Biochemist: The target is a putative pyridoxamine 5'-phosphate oxidase domain-containing protein from Enterococcus, possibly just one domain of it.

Target sequence: MDKDIEALLKRADTFTLTTIDSRGFPHVIAVSKPLERSGFHYFKFYINMDGKTAENIKKNRAGSLFCVDSAKHESLALKGYFFLEEIEGYEALTAKLNDFQQQLEYHHPVLAVFETLSVKHYKDNQTEIIDG

Starting nanobody: QVQLVESGGGLVQAGGSLRLSCAASGRTSRIKATGWFRQAPGKERDIVAAIFNRFGNMYYADSVKGRFTISRDNAKNTVYLQMNSLKPEDTAVYYCNAGTYDSRNNDVSDSWGQGTQVTVSS

A model of the two together, with the target as the first chain:
Amino acid sequence: MDKDIEALLKRADTFTLTTIDSRGFPHVIAVSKPLERSGFHYFKFYINMDGKTAENIKKNRAGSLFCVDSAKHESLALKGYFFLEEIEGYEALTAKLNDFQQQLEYHHPVLAVFETLSVKHYKDNQTEIIDG
Amino acid sequence: QVQLVESGGGLVQAGGSLRLSCAASGRTSRIKATGWFRQAPGKERDIVAAIFNRFGNMYYADSVKGRFTISRDNAKNTVYLQMNSLKPEDTAVYYCNAGTYDSRNNDVSDSWGQGTQVTVSS
């Protein structure tokens, strides 16, 4: 595991999810940390099934993730595929939600699962491309 | 650079089963994900199931969960879709897809098979 990438993933409070709408335009939302991840290989984010992001995922799995540490000028941009996963064991999920997520009161909460195909890591004015 | 050949389609009565196969050849080391899509007449092509190479994670459309199973035989470079409890609504052309990645130019692309017809009679 690249220690710099792991450290950035731990520091980032906000992830940007990008999906593709029916007209081919990017749709972007900011979300809290993933409820679950395996390194940079896959991530599970808490989202609303009734939102545009979920609608886009149903039609087009292609997308991206982005997170940044502005103070260090360090970022991570990932290309990959999104899938929707229904939530099993709702009590265990509730324990993982932060205060902000609990206040959202989504009508139909789901997980946006992101399977990484590529990683672009920007640090020290250099870009490294890594197999996901 | 990756070629996909589907097989196993056909006519089956509702409640029956079929097993689709997708054999990959060419630059198969670039394959990150293999999946099945389907397209019924007058409809868009929809994802059915996918399997990822790294951890073997599997994903299914809600309409097929519990009835369809995707699997992979790495030695044969072949992915299967076991379709059980088939319904008339499953009637479609089924396409195999391989998501490939070339790290040298950060290039993500799809390869598609020619499709195989599945017809489920009532």

How does the nanobody sit?

Structural biologist: Mostly against the target's strands. Its CDR2 covers target His41, Tyr42, Phe83 and Glu115, while CDR1 and CDR3 reach Tyr81, Leu117 and the C-terminal stretch. Numbering is sequential along each chain, not by an antibody scheme. Every structure here, and every gain, loss or tie, is a computed estimate rather than a measurement. Each mutant is built on and compared with the best design so far, the reference.

Biochemist: What happens with phenylalanine 52 to lysine, tyrosine 59 to histidine, serine 103 to alanine and valine 108 to arginine?

Structural biologist: Binder Phe52 lies against target Tyr81, Phe83 and Glu115, and binder Tyr59 against target Phe83, Val113 and Glu115. Binder Ser103 grazes target Ile129, and binder Val108 meets target Lys79 and Leu117. The mutant is strongly disfavored by the calculation, and no reliable binding arrangement emerges. Putting charges into two largely nonpolar contacts may be responsible.

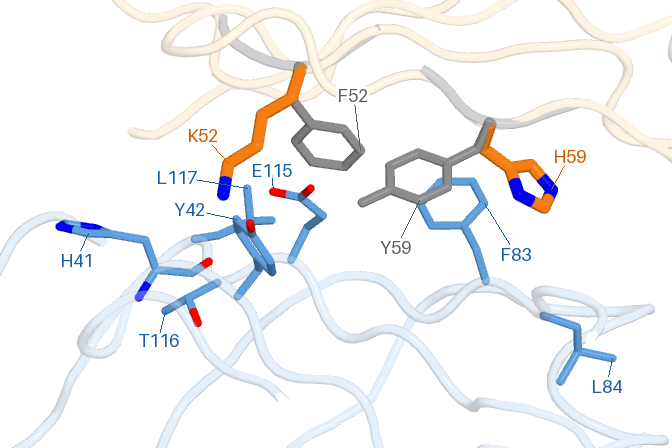
Phenylalanine 52 to lysine and tyrosine 59 to histidine, overlaid on the reference pose near target Phe83 and Glu115, with old side chains gray, new ones orange and target residues blue. Only one of the repeated predictions is pictured each time, with dashes for its possible hydrogen bonds; the discussion ignores those that don't recur across predictions.

Biochemist: And alanine 33 to isoleucine?

Structural biologist: Binder Ala33 touches target Tyr81. The swap is predicted to be harmful. Isoleucine keeps that contact, but binder Phe52 loses its own with the same ring, so the stiff, branched side chain may displace a useful neighbor.

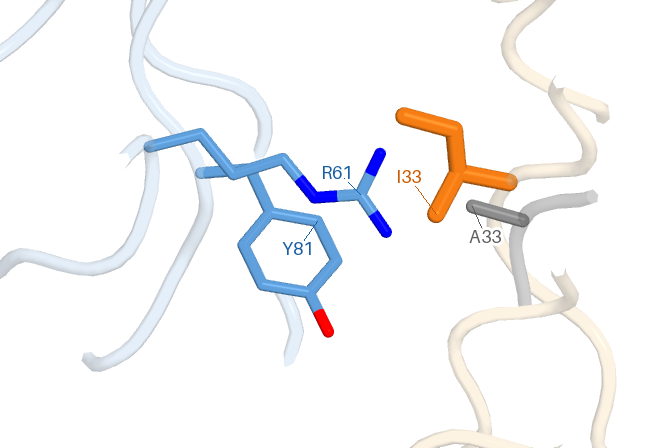
Alanine 33 to isoleucine, with target Arg61 and Tyr81.

Biochemist: What about tyrosine 59 to valine?

Structural biologist: The tyrosine spans target Phe83, Val113 and Glu115, and hydrogen-bonds to that glutamate. This swap is predicted to destabilize the complex greatly. Valine reaches only Phe83, which binder Ala50 no longer touches. It is probably too short for the patch, and it cannot supply the hydrogen bond.

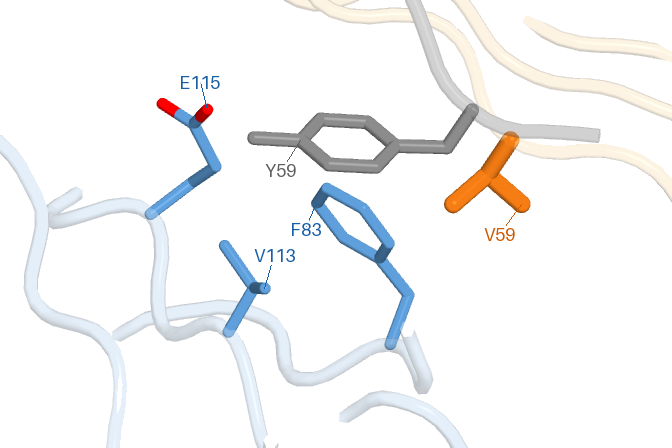
Tyrosine 59 to valine, with target Phe83, Val113 and Glu115.

Biochemist: Suppose we combine phenylalanine 52 to methionine, arginine 54 to histidine, tyrosine 59 to phenylalanine and asparagine 97 to tryptophan?

Structural biologist: Binder Phe52 and Tyr59 share target Phe83 and Glu115. Binder Arg54 hydrogen-bonds to target His41 and the Gly132 backbone, and binder Asn97 to target Arg61. The calculation disfavors the combination. All those hydrogen bonds go, as do Tyr59's and the salt bridge from binder Lys32 to target Asp131. Binder Trp97 finds target Tyr81, but Met52 misses it. The polar losses may matter, though no swap can be singled out.

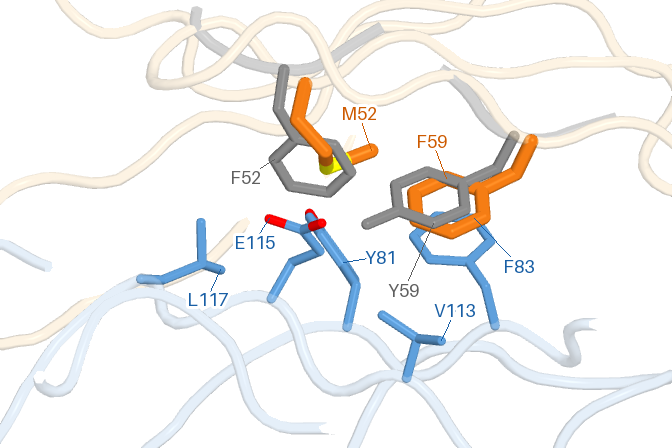
Tyrosine 59 to phenylalanine and phenylalanine 52 to methionine, with target Tyr81, Phe83 and Glu115.

Biochemist: How does phenylalanine 55 to lysine fare?

Structural biologist: The binder's ring rests against target His41 and Tyr42. Replacing it this way is predicted to be very harmful. Lysine only brushes target Ser38 and His41, suggesting that a long, charged side chain fails to settle against the two rings.

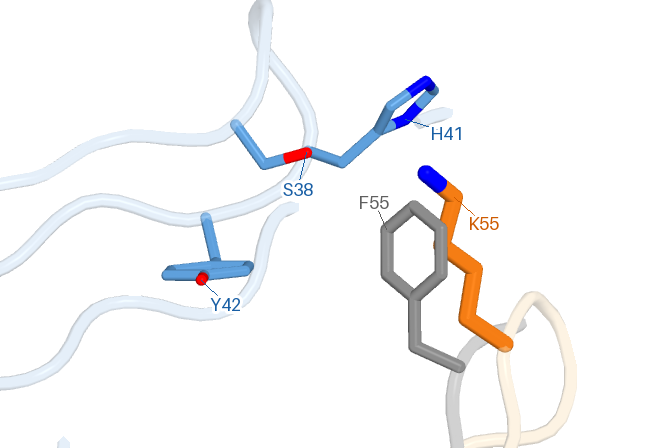
Phenylalanine 55 to lysine, with target Ser38, His41 and Tyr42.

Biochemist: And asparagine 106 to aspartate?

Structural biologist: Binder Asn106 touches target Ile129, hydrogen-bonds to Ser118, and makes a backbone hydrogen bond to Lys79. The swap is predicted to stabilize the complex and joins the reference. Aspartate keeps those contacts and adds salt bridges to target Lys79 and Lys120. The gain likely comes from adding a complementary charge with almost no change in shape.

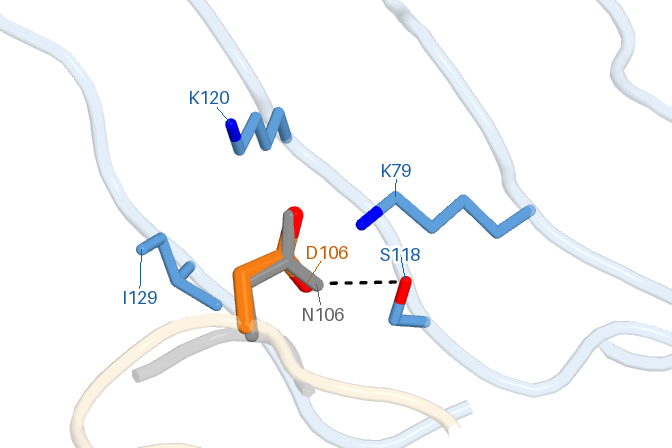
Asparagine 106 to aspartate, with target Lys79, Ser118 and Lys120.

Biochemist: What about phenylalanine 55 to threonine with glycine 99 to valine?

Structural biologist: Binder Phe55 still lies on target His41 and Tyr42, while binder Gly99 hardly reaches target Tyr81. The pair is favored by the calculation, and both carry forward. Unlike lysine, threonine holds on to both rings, and it hydrogen-bonds to target Glu115. Valine fills space against target Tyr81 and Leu117. Either could explain the gain, which comes although binder Ile47 and Ala50 leave target Phe83.

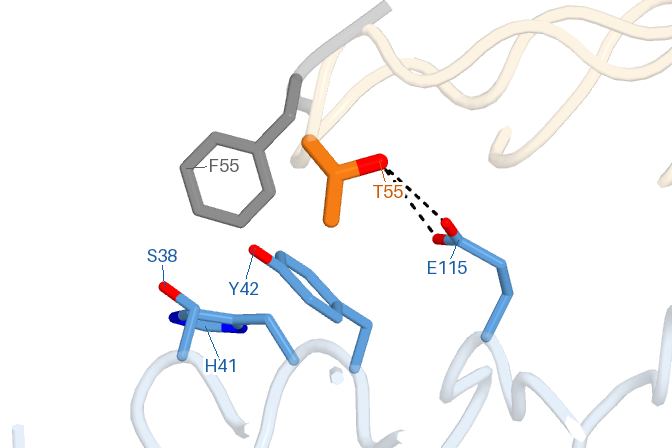
Phenylalanine 55 to threonine, with target His41, Tyr42 and Glu115.

Biochemist: Take phenylalanine 52 to leucine, tyrosine 59 to arginine, valine 99 to isoleucine and tyrosine 101 to phenylalanine.

Structural biologist: Binder Phe52 and Tyr59 cover the patch around target Phe83. Binder Val99 touches target Tyr81 and Leu117, and binder Tyr101 meets target Ser118 and Asp131. Together the swaps are predicted to destabilize the complex severely. Positions 99 and 101 keep their partners, and Arg59 forms salt bridges with target Glu85 and Glu115. But Leu52 loses both target rings, and binder Thr55 loses its hydrogen bond and its contact with target His41 and Tyr42. New charge pairs apparently cannot make up for a loosened CDR2.

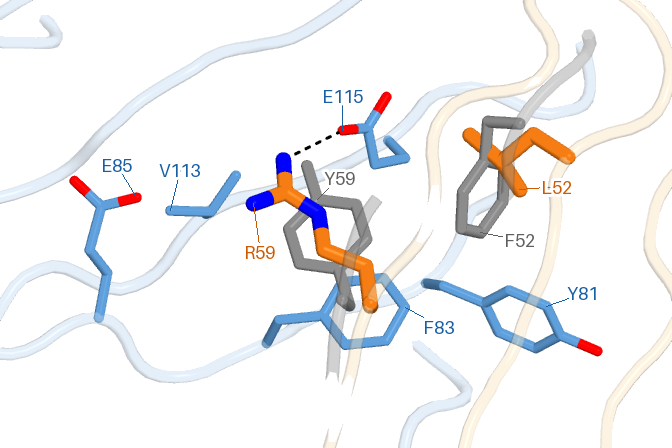
Tyrosine 59 to arginine and phenylalanine 52 to leucine, with target Phe83, Glu85 and Glu115.

Biochemist: And alanine 33 to methionine with arginine 54 to valine?

Structural biologist: In this reference, binder Ala33 has no consistent partner, and binder Arg54 simply leans on target His41. The pair is predicted to be harmless but no improvement, so the reference stays. Methionine reaches target Tyr81, valine keeps His41, and binder Asp106 loses its hydrogen bond to target Ser118. Flexible methionine may fit more easily than isoleucine did, though the surrounding design has also changed.

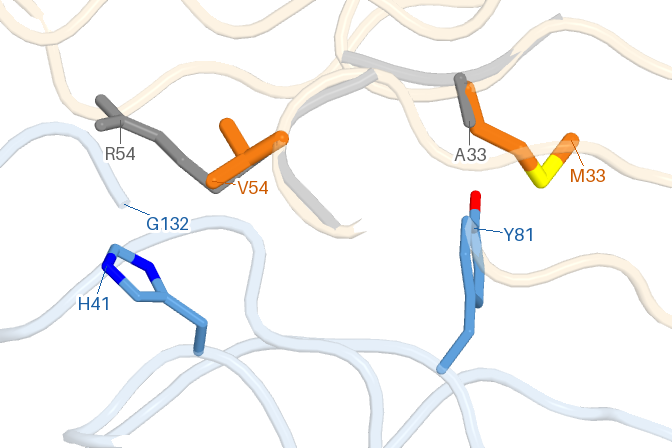
Arginine 54 to valine and alanine 33 to methionine, with target His41, Tyr81 and Gly132.

Biochemist: What of phenylalanine 52 to asparagine, asparagine 57 to glutamate, tyrosine 101 to histidine and serine 103 to glycine?

Structural biologist: Binder Phe52 contacts target Tyr81 and Phe83, and binder Asn57 hydrogen-bonds to target Glu115. Binder Tyr101 lies against target Ser118 and Asp131, while binder Ser103 skims target Ile129. The calculation heavily disfavors this mutant and cannot place it with confidence. Plausibly, losing the ring at 52 and setting an acid beside target Glu115 both hurt.

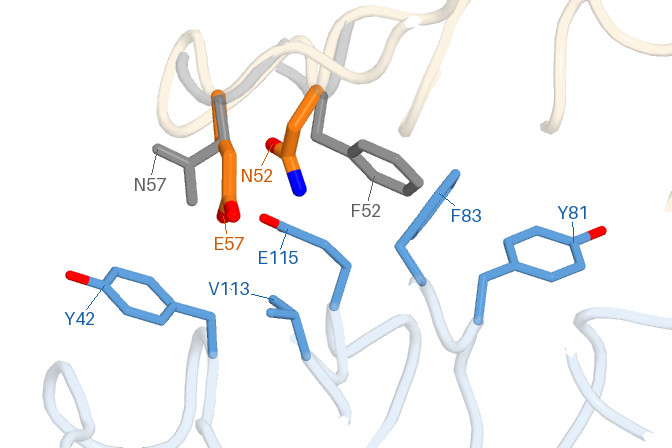
Phenylalanine 52 to asparagine and asparagine 57 to glutamate, overlaid on the reference pose near target Tyr81, Phe83 and Glu115.

Biochemist: How about asparagine 53 to threonine, arginine 54 to valine, serine 103 to valine and valine 108 to isoleucine?

Structural biologist: Binder Asn53 has no regular partner, Arg54 touches target His41, Ser103 grazes target Ile129, and Val108 meets target Leu117. The set is predicted to be helpful and becomes the reference. Binder Val103 now nestles against target Ile129 and Ile130, and binder Ile108 reaches target Lys79 as well as Leu117. Positions 53 and 54 gain no partners, and binder Asp106 gives up its bonds to target Lys79 and Ser118. Fuller nonpolar contact in CDR3 is a likely explanation, but no swap is isolated.

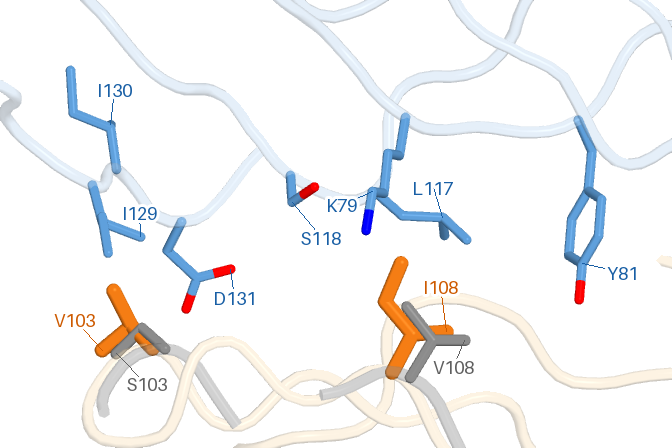
Valine 108 to isoleucine and serine 103 to valine, with target Lys79, Leu117, Ile129 and Ile130.

Biochemist: And valine 103 to phenylalanine with aspartate 110 to glutamine?

Structural biologist: Binder Val103 sits on target Ile129 and Ile130, and binder Asp110 now only skims target Tyr81. The pair is predicted to be about neutral and is not kept. Phenylalanine shifts to target Asp131, which loses its salt bridge to binder Lys32 and its contact with binder Tyr101. Glutamine stays peripheral, and binder Asp106 rests closer against target Lys120. The contacts don't clearly explain the tie.

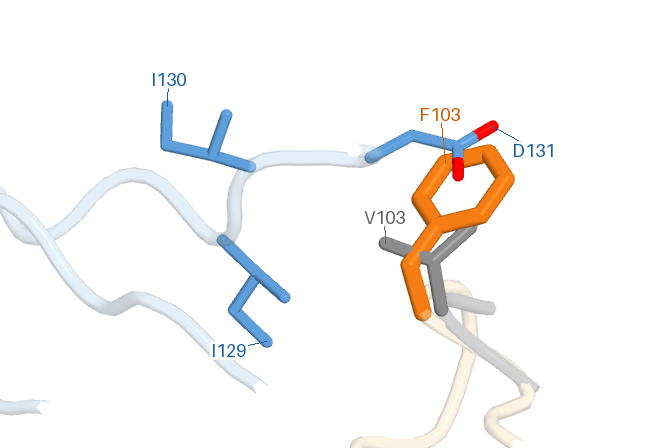
Valine 103 to phenylalanine, with target Ile129, Ile130 and Asp131.

Biochemist: Consider phenylalanine 52 to tryptophan, tyrosine 59 to phenylalanine, valine 99 to proline and isoleucine 108 to valine.

Structural biologist: Binder Phe52 and Tyr59 both touch target Phe83 and Glu115. Binder Val99 bridges target Tyr81 and Leu117, and binder Ile108 bridges target Lys79 and Leu117. This mutant is predicted to be very harmful. Tryptophan keeps its partners, but Phe59 leaves target Val113 and Glu115 for Arg61, Pro99 loses target Leu117, and Val108 loses target Lys79. The missing hydroxyl and thinner CDR3 contacts may add up.

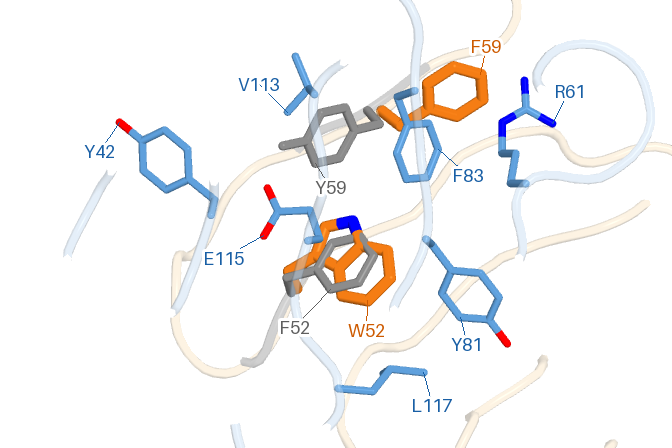
Phenylalanine 52 to tryptophan and tyrosine 59 to phenylalanine, with target Arg61, Phe83 and Glu115.

Biochemist: What about lysine 32 to glutamine, valine 99 to alanine, tyrosine 101 to tryptophan and aspartate 110 to asparagine?

Structural biologist: Binder Lys32 touches target Leu117, forms a salt bridge with Asp131 and hydrogen-bonds to the Gly132 backbone. Binder Val99 meets target Tyr81 and Leu117, Tyr101 meets target Ser118 and Asp131, and Asp110 grazes target Tyr81. The swaps are predicted to destabilize the complex substantially. Gln32 loses both polar links, Ala99 scarcely reaches its partners, and Trp101 trades target Asp131 for Ile129 and Ile130. Asn110 changes little. The lost charge pair and smaller side chain at 99 are reasonable suspects.

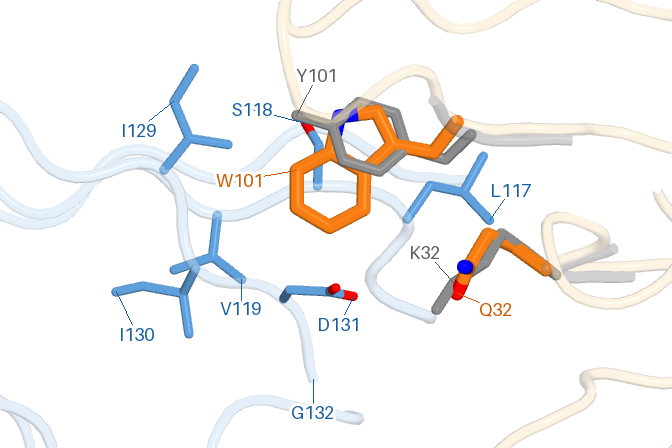
Tyrosine 101 to tryptophan and lysine 32 to glutamine, with target Leu117, Ile129 and Asp131.

Biochemist: And threonine 55 to phenylalanine, valine 99 to glycine, tyrosine 101 to leucine and valine 103 to serine?

Structural biologist: Binder Thr55 touches target His41 and Tyr42 and hydrogen-bonds to Glu115. Binder Val99 covers target Tyr81 and Leu117, Tyr101 target Ser118 and Asp131, and Val103 target Ile129 and Ile130. The result is strongly disfavored by the calculation. Leucine keeps the tyrosine's partners, but the other swaps restore starting residues: Phe55 loses target Glu115, and Gly99 and Ser103 make only glancing contact. That supports the earlier gains as a group, although leucine could share the blame.

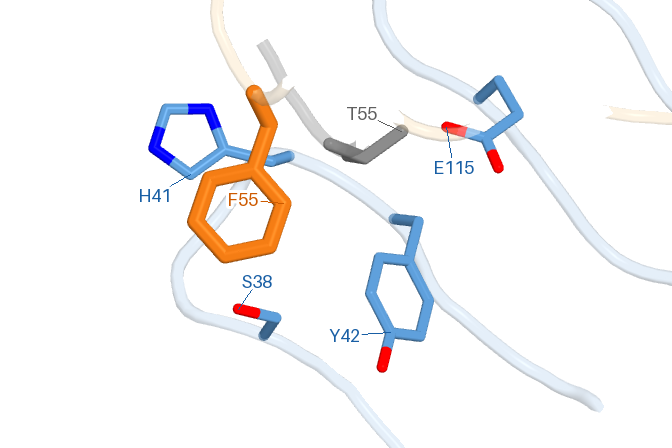
Threonine 55 to phenylalanine, with target Ser38, His41, Tyr42 and Glu115.

Biochemist: Which design comes out best overall?

Structural biologist: The one carrying Thr53, Val54, Thr55, Val99, Val103, Asp106 and Ile108. The calculation favors it greatly over the start and models its interface with confidence.

Final sequence: QVQLVESGGGLVQAGGSLRLSCAASGRTSRIKATGWFRQAPGKERDIVAAIFTVTGNMYYADSVKGRFTISRDNAKNTVYLQMNSLKPEDTAVYYCNAVTYDVRNDDISDSWGQGTQVTVSS

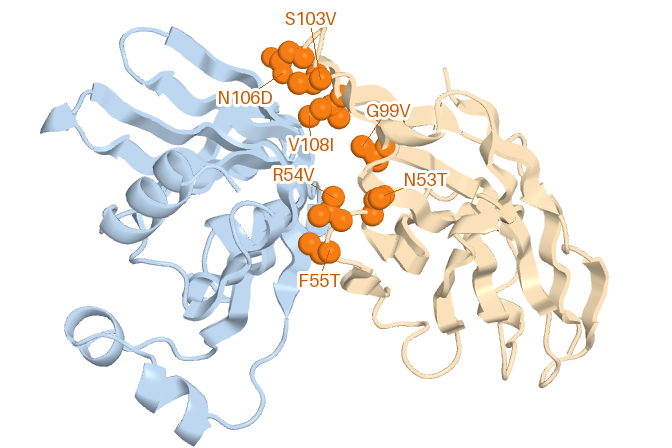
The final complex, with the target pale blue, the binder pale orange and side chains that differ from the start as orange spheres.

Biochemist: So what does this target want from a binder?

Structural biologist: The predictions favor aromatic rings at binder 52 and 59 over target Tyr81, Phe83 and Val113, and neutral hydrogen-bond donors at 55, 57 and 59 around target Glu115. In CDR3 they favor branched nonpolar side chains at 99, 103 and 108, against target Tyr81, Leu117, Ile129 and Ile130, with Tyr101 beside target Ser118 and Asp131. Complementary charges complete the interface: binder Asp106 for target Lys120, and binder Lys32 for target Asp131. Positions 54 and 110 look more permissive.

They disfavor valine at 59, lysine at 55 and isoleucine at 33, each seen alone. From combined swaps, and so less certainly, they also argue against losing the ring at 52, placing an acid at 57 or shrinking 99.